Designing a nanobody against a bacterial HicB family antitoxin

The nanobody covers a patch of beta strands, their neighbouring loops and part of a helix on its target, the HicB family antitoxin of a bacterial type II toxin-antitoxin system. The surface mixes hydrophobic and charged side chains. All structures and binding outcomes here are computed predictions, not measurements.

Target sequence: MNTKYEIVVYWSEGDGCFLAEVPELPKLITDGATRVEALRNAETMIEAYLQTANEAGWSVPEPCGRLAFA

Starting nanobody: QVQLQESGGGLVQAGGSLRVSCAASGRTSGIKVTAWFRQAPGKEREFLAAMLRNGRTVYGDSVRGRFTISRDYAKNSVDLQLDGLRPEDTAVYYCAAALEYGPVGIPATYDYWGQGTQVTVSS

The predicted pose of the binder on its target:
Amino acid sequence: MNTKYEIVVYWSEGDGCFLAEVPELPKLITDGATRVEALRNAETMIEAYLQTANEAGWSVPEPCGRLAFA
Amino acid sequence: QVQLQESGGGLVQAGGSLRVSCAASGRTSGIKVTAWFRQAPGKEREFLAAMLRNGRTVYGDSVRGRFTISRDYAKNSVDLQLDGLRPEDTAVYYCAAALEYGPVGIPATYDYWGQGTQVTVSS
Repeated sequence: MNTKYEIVVYWSEGDGCFLAEVPELPKLITDGATRVEALRNAETMIEAYLQTANEAGWSVPEPCGRLAFA
Repeated sequence: QVQLQESGGGLVQAGGSLRVSCAASGRTSGIKVTAWFRQAPGKEREFLAAMLRNGRTVYGDSVRGRFTISRDYAKNSVDLQLDGLRPEDTAVYYCAAALEYGPVGIPATYDYWGQGTQVTVSS
């Protein structure tokens, strides 16, 4: 399965931690005490999500590489 | 414990609007995501929208542009504005709350659920 989605990691003041979002899969949100932890959790969640989608027969967008805006 | 109470459902003509509200009570400080789902008879619960604690919003694909999630600080509620209603929007609308981040479109992410409020759209 192609898991090469862009991941955006940012500080959330309200949560007191880093959040990781996947713009191409906007329903996927993870957190971590560090940037690296949030990123690793997002990678794990992407893999789990795509496995579920494959088993259920859902379509998912293909990764597009670098998105137009930051 | 967290208790969620939906309100604002009812009968409306096609093309009309409703606002459904989700009031949370109890130990609400741990809530990281509040979301709205709906369930029509014989169908699975469908994700509509989520509000993260930091104000970030996420929408389901089928309702993008027609429904708006917002926080009402005066009522301490998370509301869903339902515009351009169609008969296929007829369902029980559920509020849900999660104590941990995760996939917001999956019902299993959520720890607490309201009883639901019926929205019926007539043609």

Residues are numbered sequentially along each chain, not by an antibody scheme. Each mutant is made from, and compared with, the template, meaning the best design so far. The starting nanobody is the first template.

After swapping Arg56 to Tyr in the CDR2 loop, the binder shows a large loss in predicted affinity. The arginine lies against target Glu21 and forms a salt bridge with it, whereas the mutant cannot be placed reliably. Tyrosine's lack of a positive charge is a likely cause.

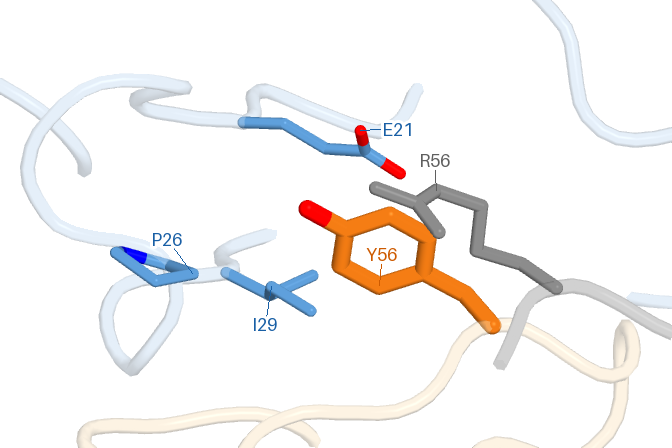
Arg56 to Tyr near target Glu21, with the old side chain gray, the new one orange and target residues blue. Here and below, any dashes link polar atoms that lie close in one sampled model; a bond that most other predictions lack is treated as absent in the text.

According to the prediction, Tyr101 to Lys in CDR3 makes the binder far worse at holding the target. The tyrosine hydrogen-bonds to target Asp15 and rests on Leu19, Ile29, Thr30 and Asp31. With lysine no dependable complex emerges, probably because a thin, charged chain cannot replace that broad ring.

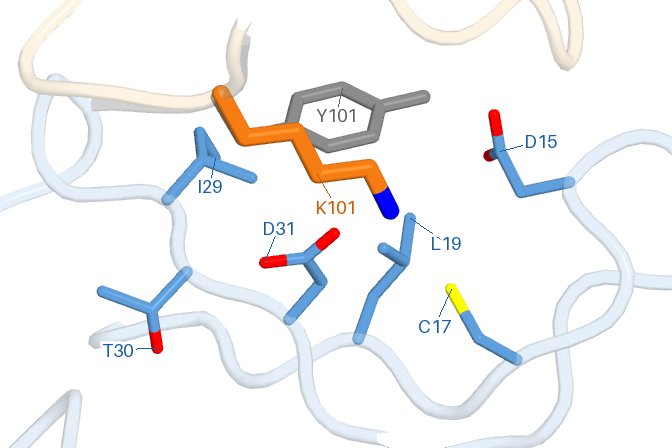
Tyr101 to Lys, overlaid on the template's pose, with target Asp15, Leu19, Ile29 and Asp31.

Swap Pro103 to Phe in CDR3 and the nanobody ends up a much stronger predicted binder. Proline touches target Leu28 and Met45. Phenylalanine also reaches Pro26 and Tyr49, apparently filling a hydrophobic hollow beside the helix. Elsewhere, binder Asn54 moves its hydrogen bond from target Tyr10 to Ser12, and binder Asp61 gains a salt bridge with target Lys27. This mutant becomes the template.

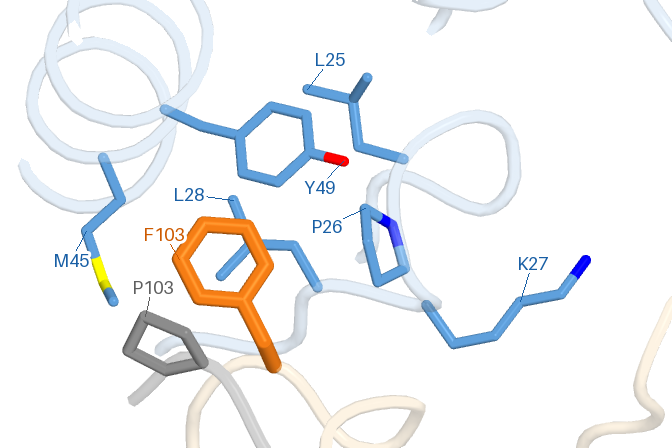
Pro103 to Phe among target Pro26, Leu28, Met45 and Tyr49.

As I read the prediction, Gly105 to Arg in CDR3 is a non-event for binding. The backbone hydrogen bond to target Pro26 survives, and the new side chain leans on Pro26 and Lys27. However, target Lys27 loses its salt bridge with binder Asp61 and sits near the like charge of binder Arg56. These effects may cancel, and the template stays.

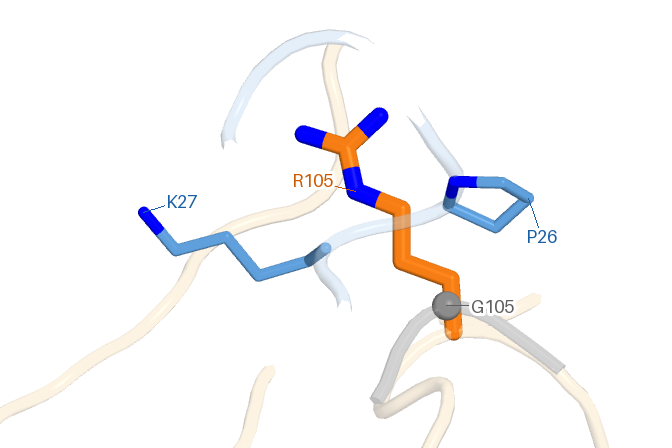
Gly105 to Arg beside target Pro26 and Lys27.

Predicted binding after Tyr101 to Gly together with Val104 to Tyr is far weaker. In the template, binder Tyr101 covers target Leu19 and Ile29, while Val104, also in CDR3, touches target Lys27 and Ile29. The mutant has no trustworthy placement. Losing the ring at 101 could be enough, but the swaps cannot be judged separately.

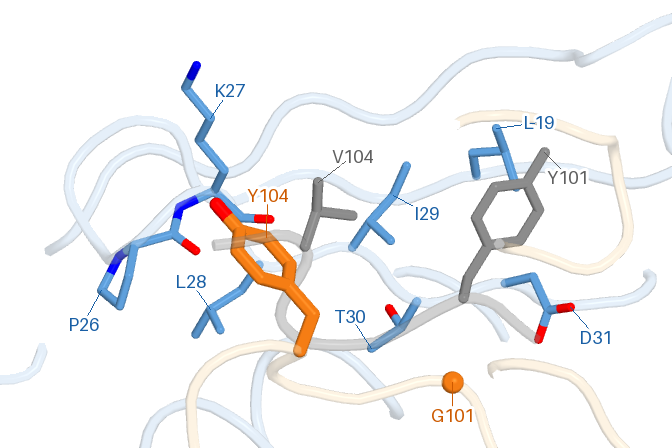
Tyr101 to Gly and Val104 to Tyr, with target Leu19, Lys27, Ile29 and Asp31.

After swapping Leu52 to Gln in CDR2, the binder is expected to lose affinity. Both side chains touch target Ile29, so the difference presumably lies in chemistry: a polar amide is a poorer partner for isoleucine's hydrocarbon.

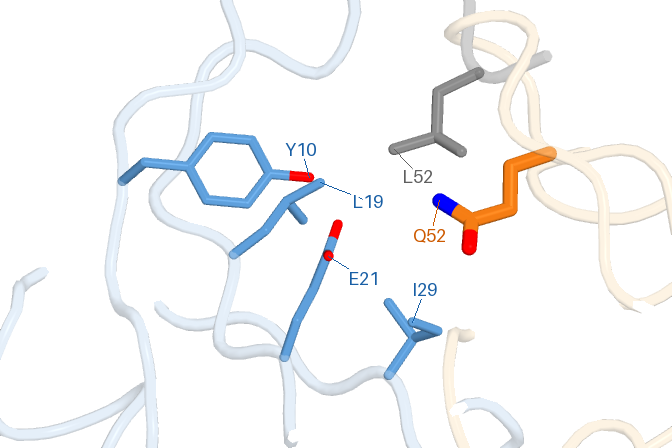
Leu52 to Gln near target Tyr10, Leu19, Glu21 and Ile29.

According to the prediction, Val104 to Ile makes the binder better at holding the target. Both residues make backbone hydrogen bonds to target Pro26 and Lys27 and nestle against Lys27 and Ile29. The unchanged partners do not explain the gain, though the extra carbon may fit more snugly. Ile104 joins the template.

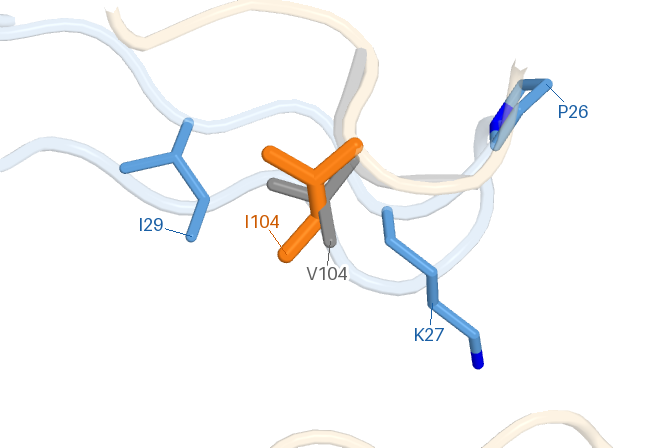
Val104 to Ile with target Pro26, Lys27 and Ile29.

Swap Asn54 to Tyr and Arg56 to Thr, both in CDR2, and modelled binding ends up far weaker. The original residues supply a hydrogen bond to target Ser12 and the salt bridge to Glu21, and the mutant finds no convincing position. Losing Arg56 was already costly alone, so the effect of Tyr54 remains unknown.

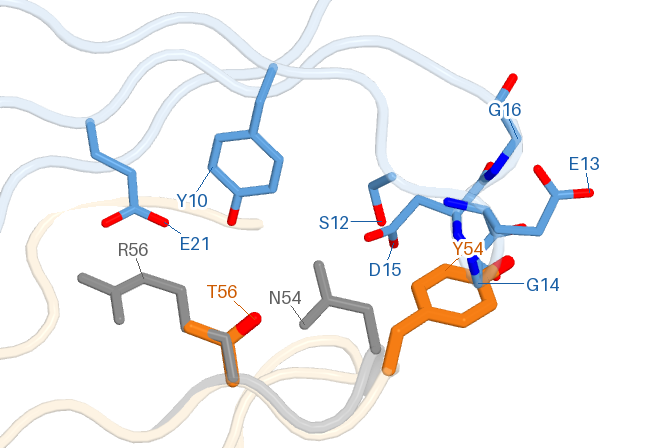
Asn54 to Tyr and Arg56 to Thr, overlaid on the template's pose, with target Tyr10, Ser12 and Glu21.

The way I see it, Leu52 to Lys is a large predicted loss. Lysine still touches target Ile29 and even adds a hydrogen bond to Tyr10 and a salt bridge to Glu21. But binder Arg56 loses its own hold on target Glu21. The lysine seems to displace an existing pairing while bringing charge into a hydrophobic spot, so added contacts need not be a net gain.

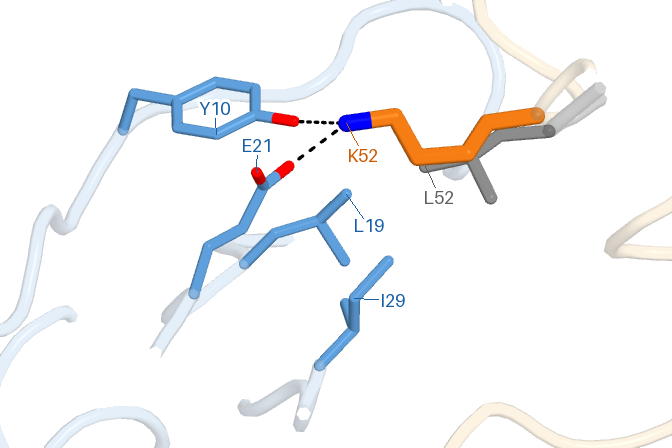
Leu52 to Lys with target Tyr10, Glu21 and Ile29.

Computed binding after Asn54 to Ser is weaker. Asparagine hydrogen-bonds to target Ser12, while serine only grazes Ser12 and Gly14, probably being too short to keep that bond. A new contact between binder Arg53 and target Gly14 does not compensate.

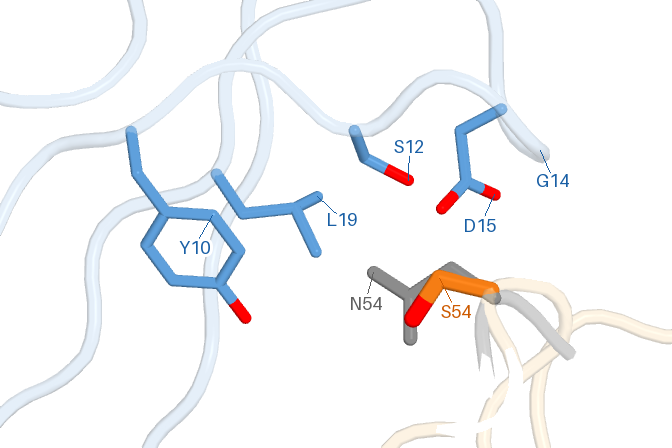
Asn54 to Ser near target Ser12 and Gly14.

After swapping Ala108 to Glu in CDR3, the binder shows roughly the template's predicted affinity. Neither residue keeps a lasting contact with the target, which plausibly explains the indifference. The swap is not kept.

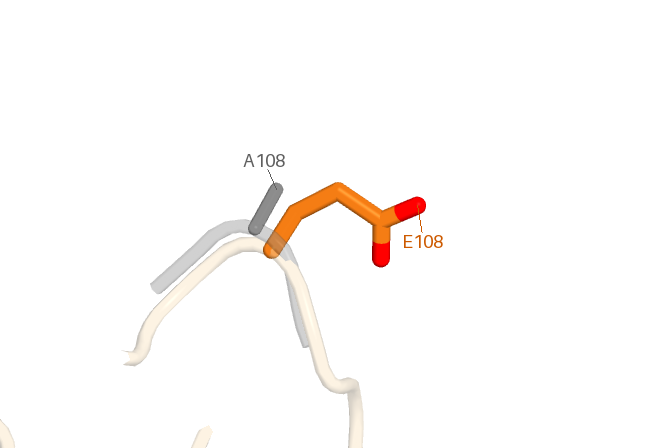
Ala108 to Glu, with no target residue close enough to draw.

According to the prediction, Ile104 to Met leaves the binder about as good at holding the target. Methionine preserves the backbone hydrogen bonds and the contacts with target Lys27 and Ile29. Either hydrophobic chain, each a little larger than valine, seems to serve, and the template keeps isoleucine.

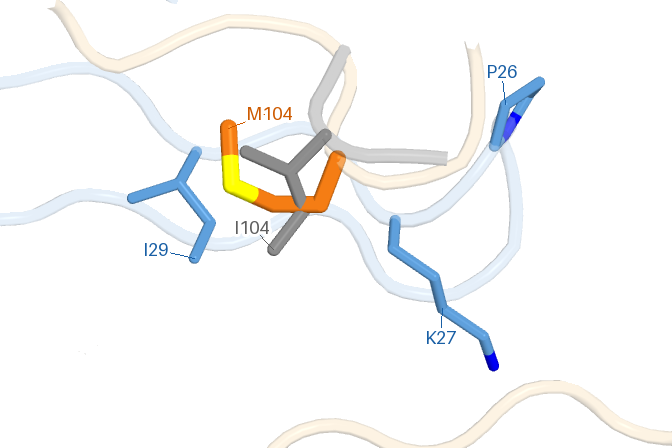
Ile104 to Met with target Pro26, Lys27 and Ile29.

Swap Leu52 to Gly and the nanobody ends up a weaker predicted binder. The contact with target Ile29 disappears with the side chain. Binder Asn54 also loses its bond to target Ser12, and target Pro26 loses its links to binder Phe103 and Ile104, suggesting that leucine helps seat both binder loops.

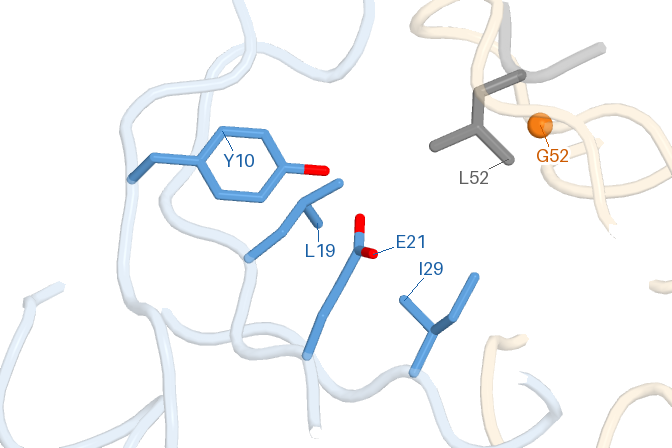
Leu52 to Gly near target Leu19 and Ile29.

On my reading, Gly102 to Asn combined with Gly105 to Ala is a predicted gain for binding. These CDR3 positions keep their backbone hydrogen bonds to target Ile29 and Pro26, respectively, and alanine adds a methyl group against target Pro26 and Lys27. Unlike arginine there, it does so without costing the binder's Asp61 salt bridge. That may help, but neither swap is tested alone. Both enter the template.

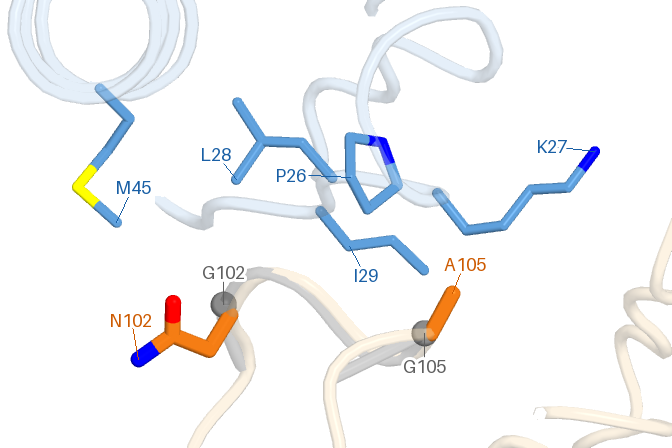
Gly102 to Asn and Gly105 to Ala, with target Pro26, Lys27 and Ile29.

Modelled binding after Phe103 to Trp is far weaker. Both rings touch target Leu25, Pro26, Leu28, Met45 and Tyr49, so the contacts alone give no explanation. Perhaps the hollow that proline underfills is too tight for tryptophan.

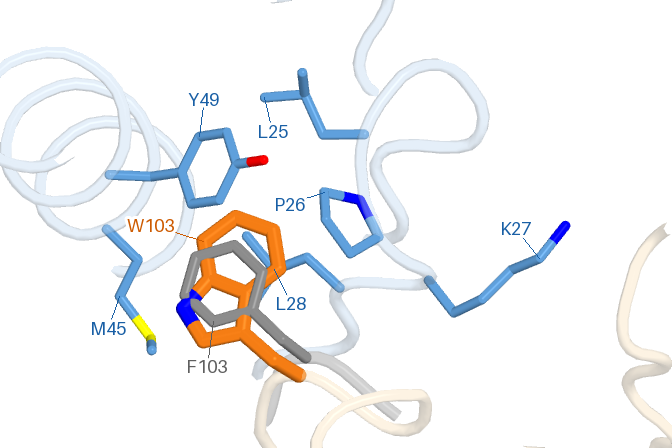
Phe103 to Trp among target Leu25, Pro26, Leu28, Met45 and Tyr49.

After swapping Asn102 to Val, the binder shows a large drop in predicted affinity. The backbone bond to target Ile29 remains, but binder Phe103 loses touch with target Leu25. Binder Glu100 also moves away from the like charge of target Asp31, which should if anything help. One possibility is that the loop needs a backbone shape that glycine and asparagine adopt easily and beta-branched valine resists.

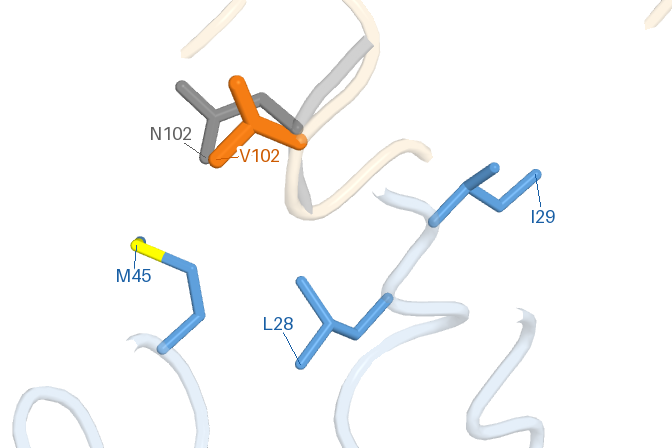
Asn102 to Val near target Leu28, Ile29 and Met45.

The best design carries Gly102 to Asn, Pro103 to Phe, Val104 to Ile and Gly105 to Ala. It is predicted to bind far better than the starting nanobody, with a confidently modelled interface.

Final nanobody: QVQLQESGGGLVQAGGSLRVSCAASGRTSGIKVTAWFRQAPGKEREFLAAMLRNGRTVYGDSVRGRFTISRDYAKNSVDLQLDGLRPEDTAVYYCAAALEYNFIAIPATYDYWGQGTQVTVSS

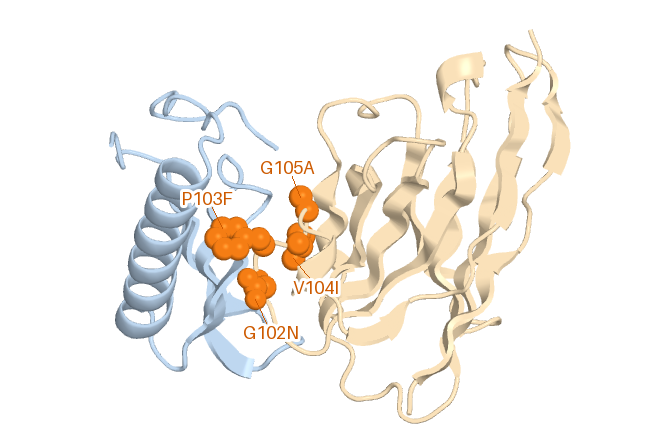
The final complex, with the target pale blue, the binder pale orange and side chains that differ from the start as orange spheres.

For this target, the predictions favor a CDR3 that pairs its backbone with target Pro26, Lys27 and Ile29 and presents well-sized side chains: tyrosine at 101, phenylalanine at 103, and isoleucine or methionine at 104. Asparagine at 102 and alanine at 105 are favored as a pair. In CDR2, they favor Leu52 against target Ile29, Asn54 reaching target Ser12 and Arg56 paired with target Glu21. On the binder, they argue against giving up Tyr101 or Arg56, shortening Asn54, placing a polar residue or glycine at 52, putting valine at 102, and enlarging 103 to tryptophan.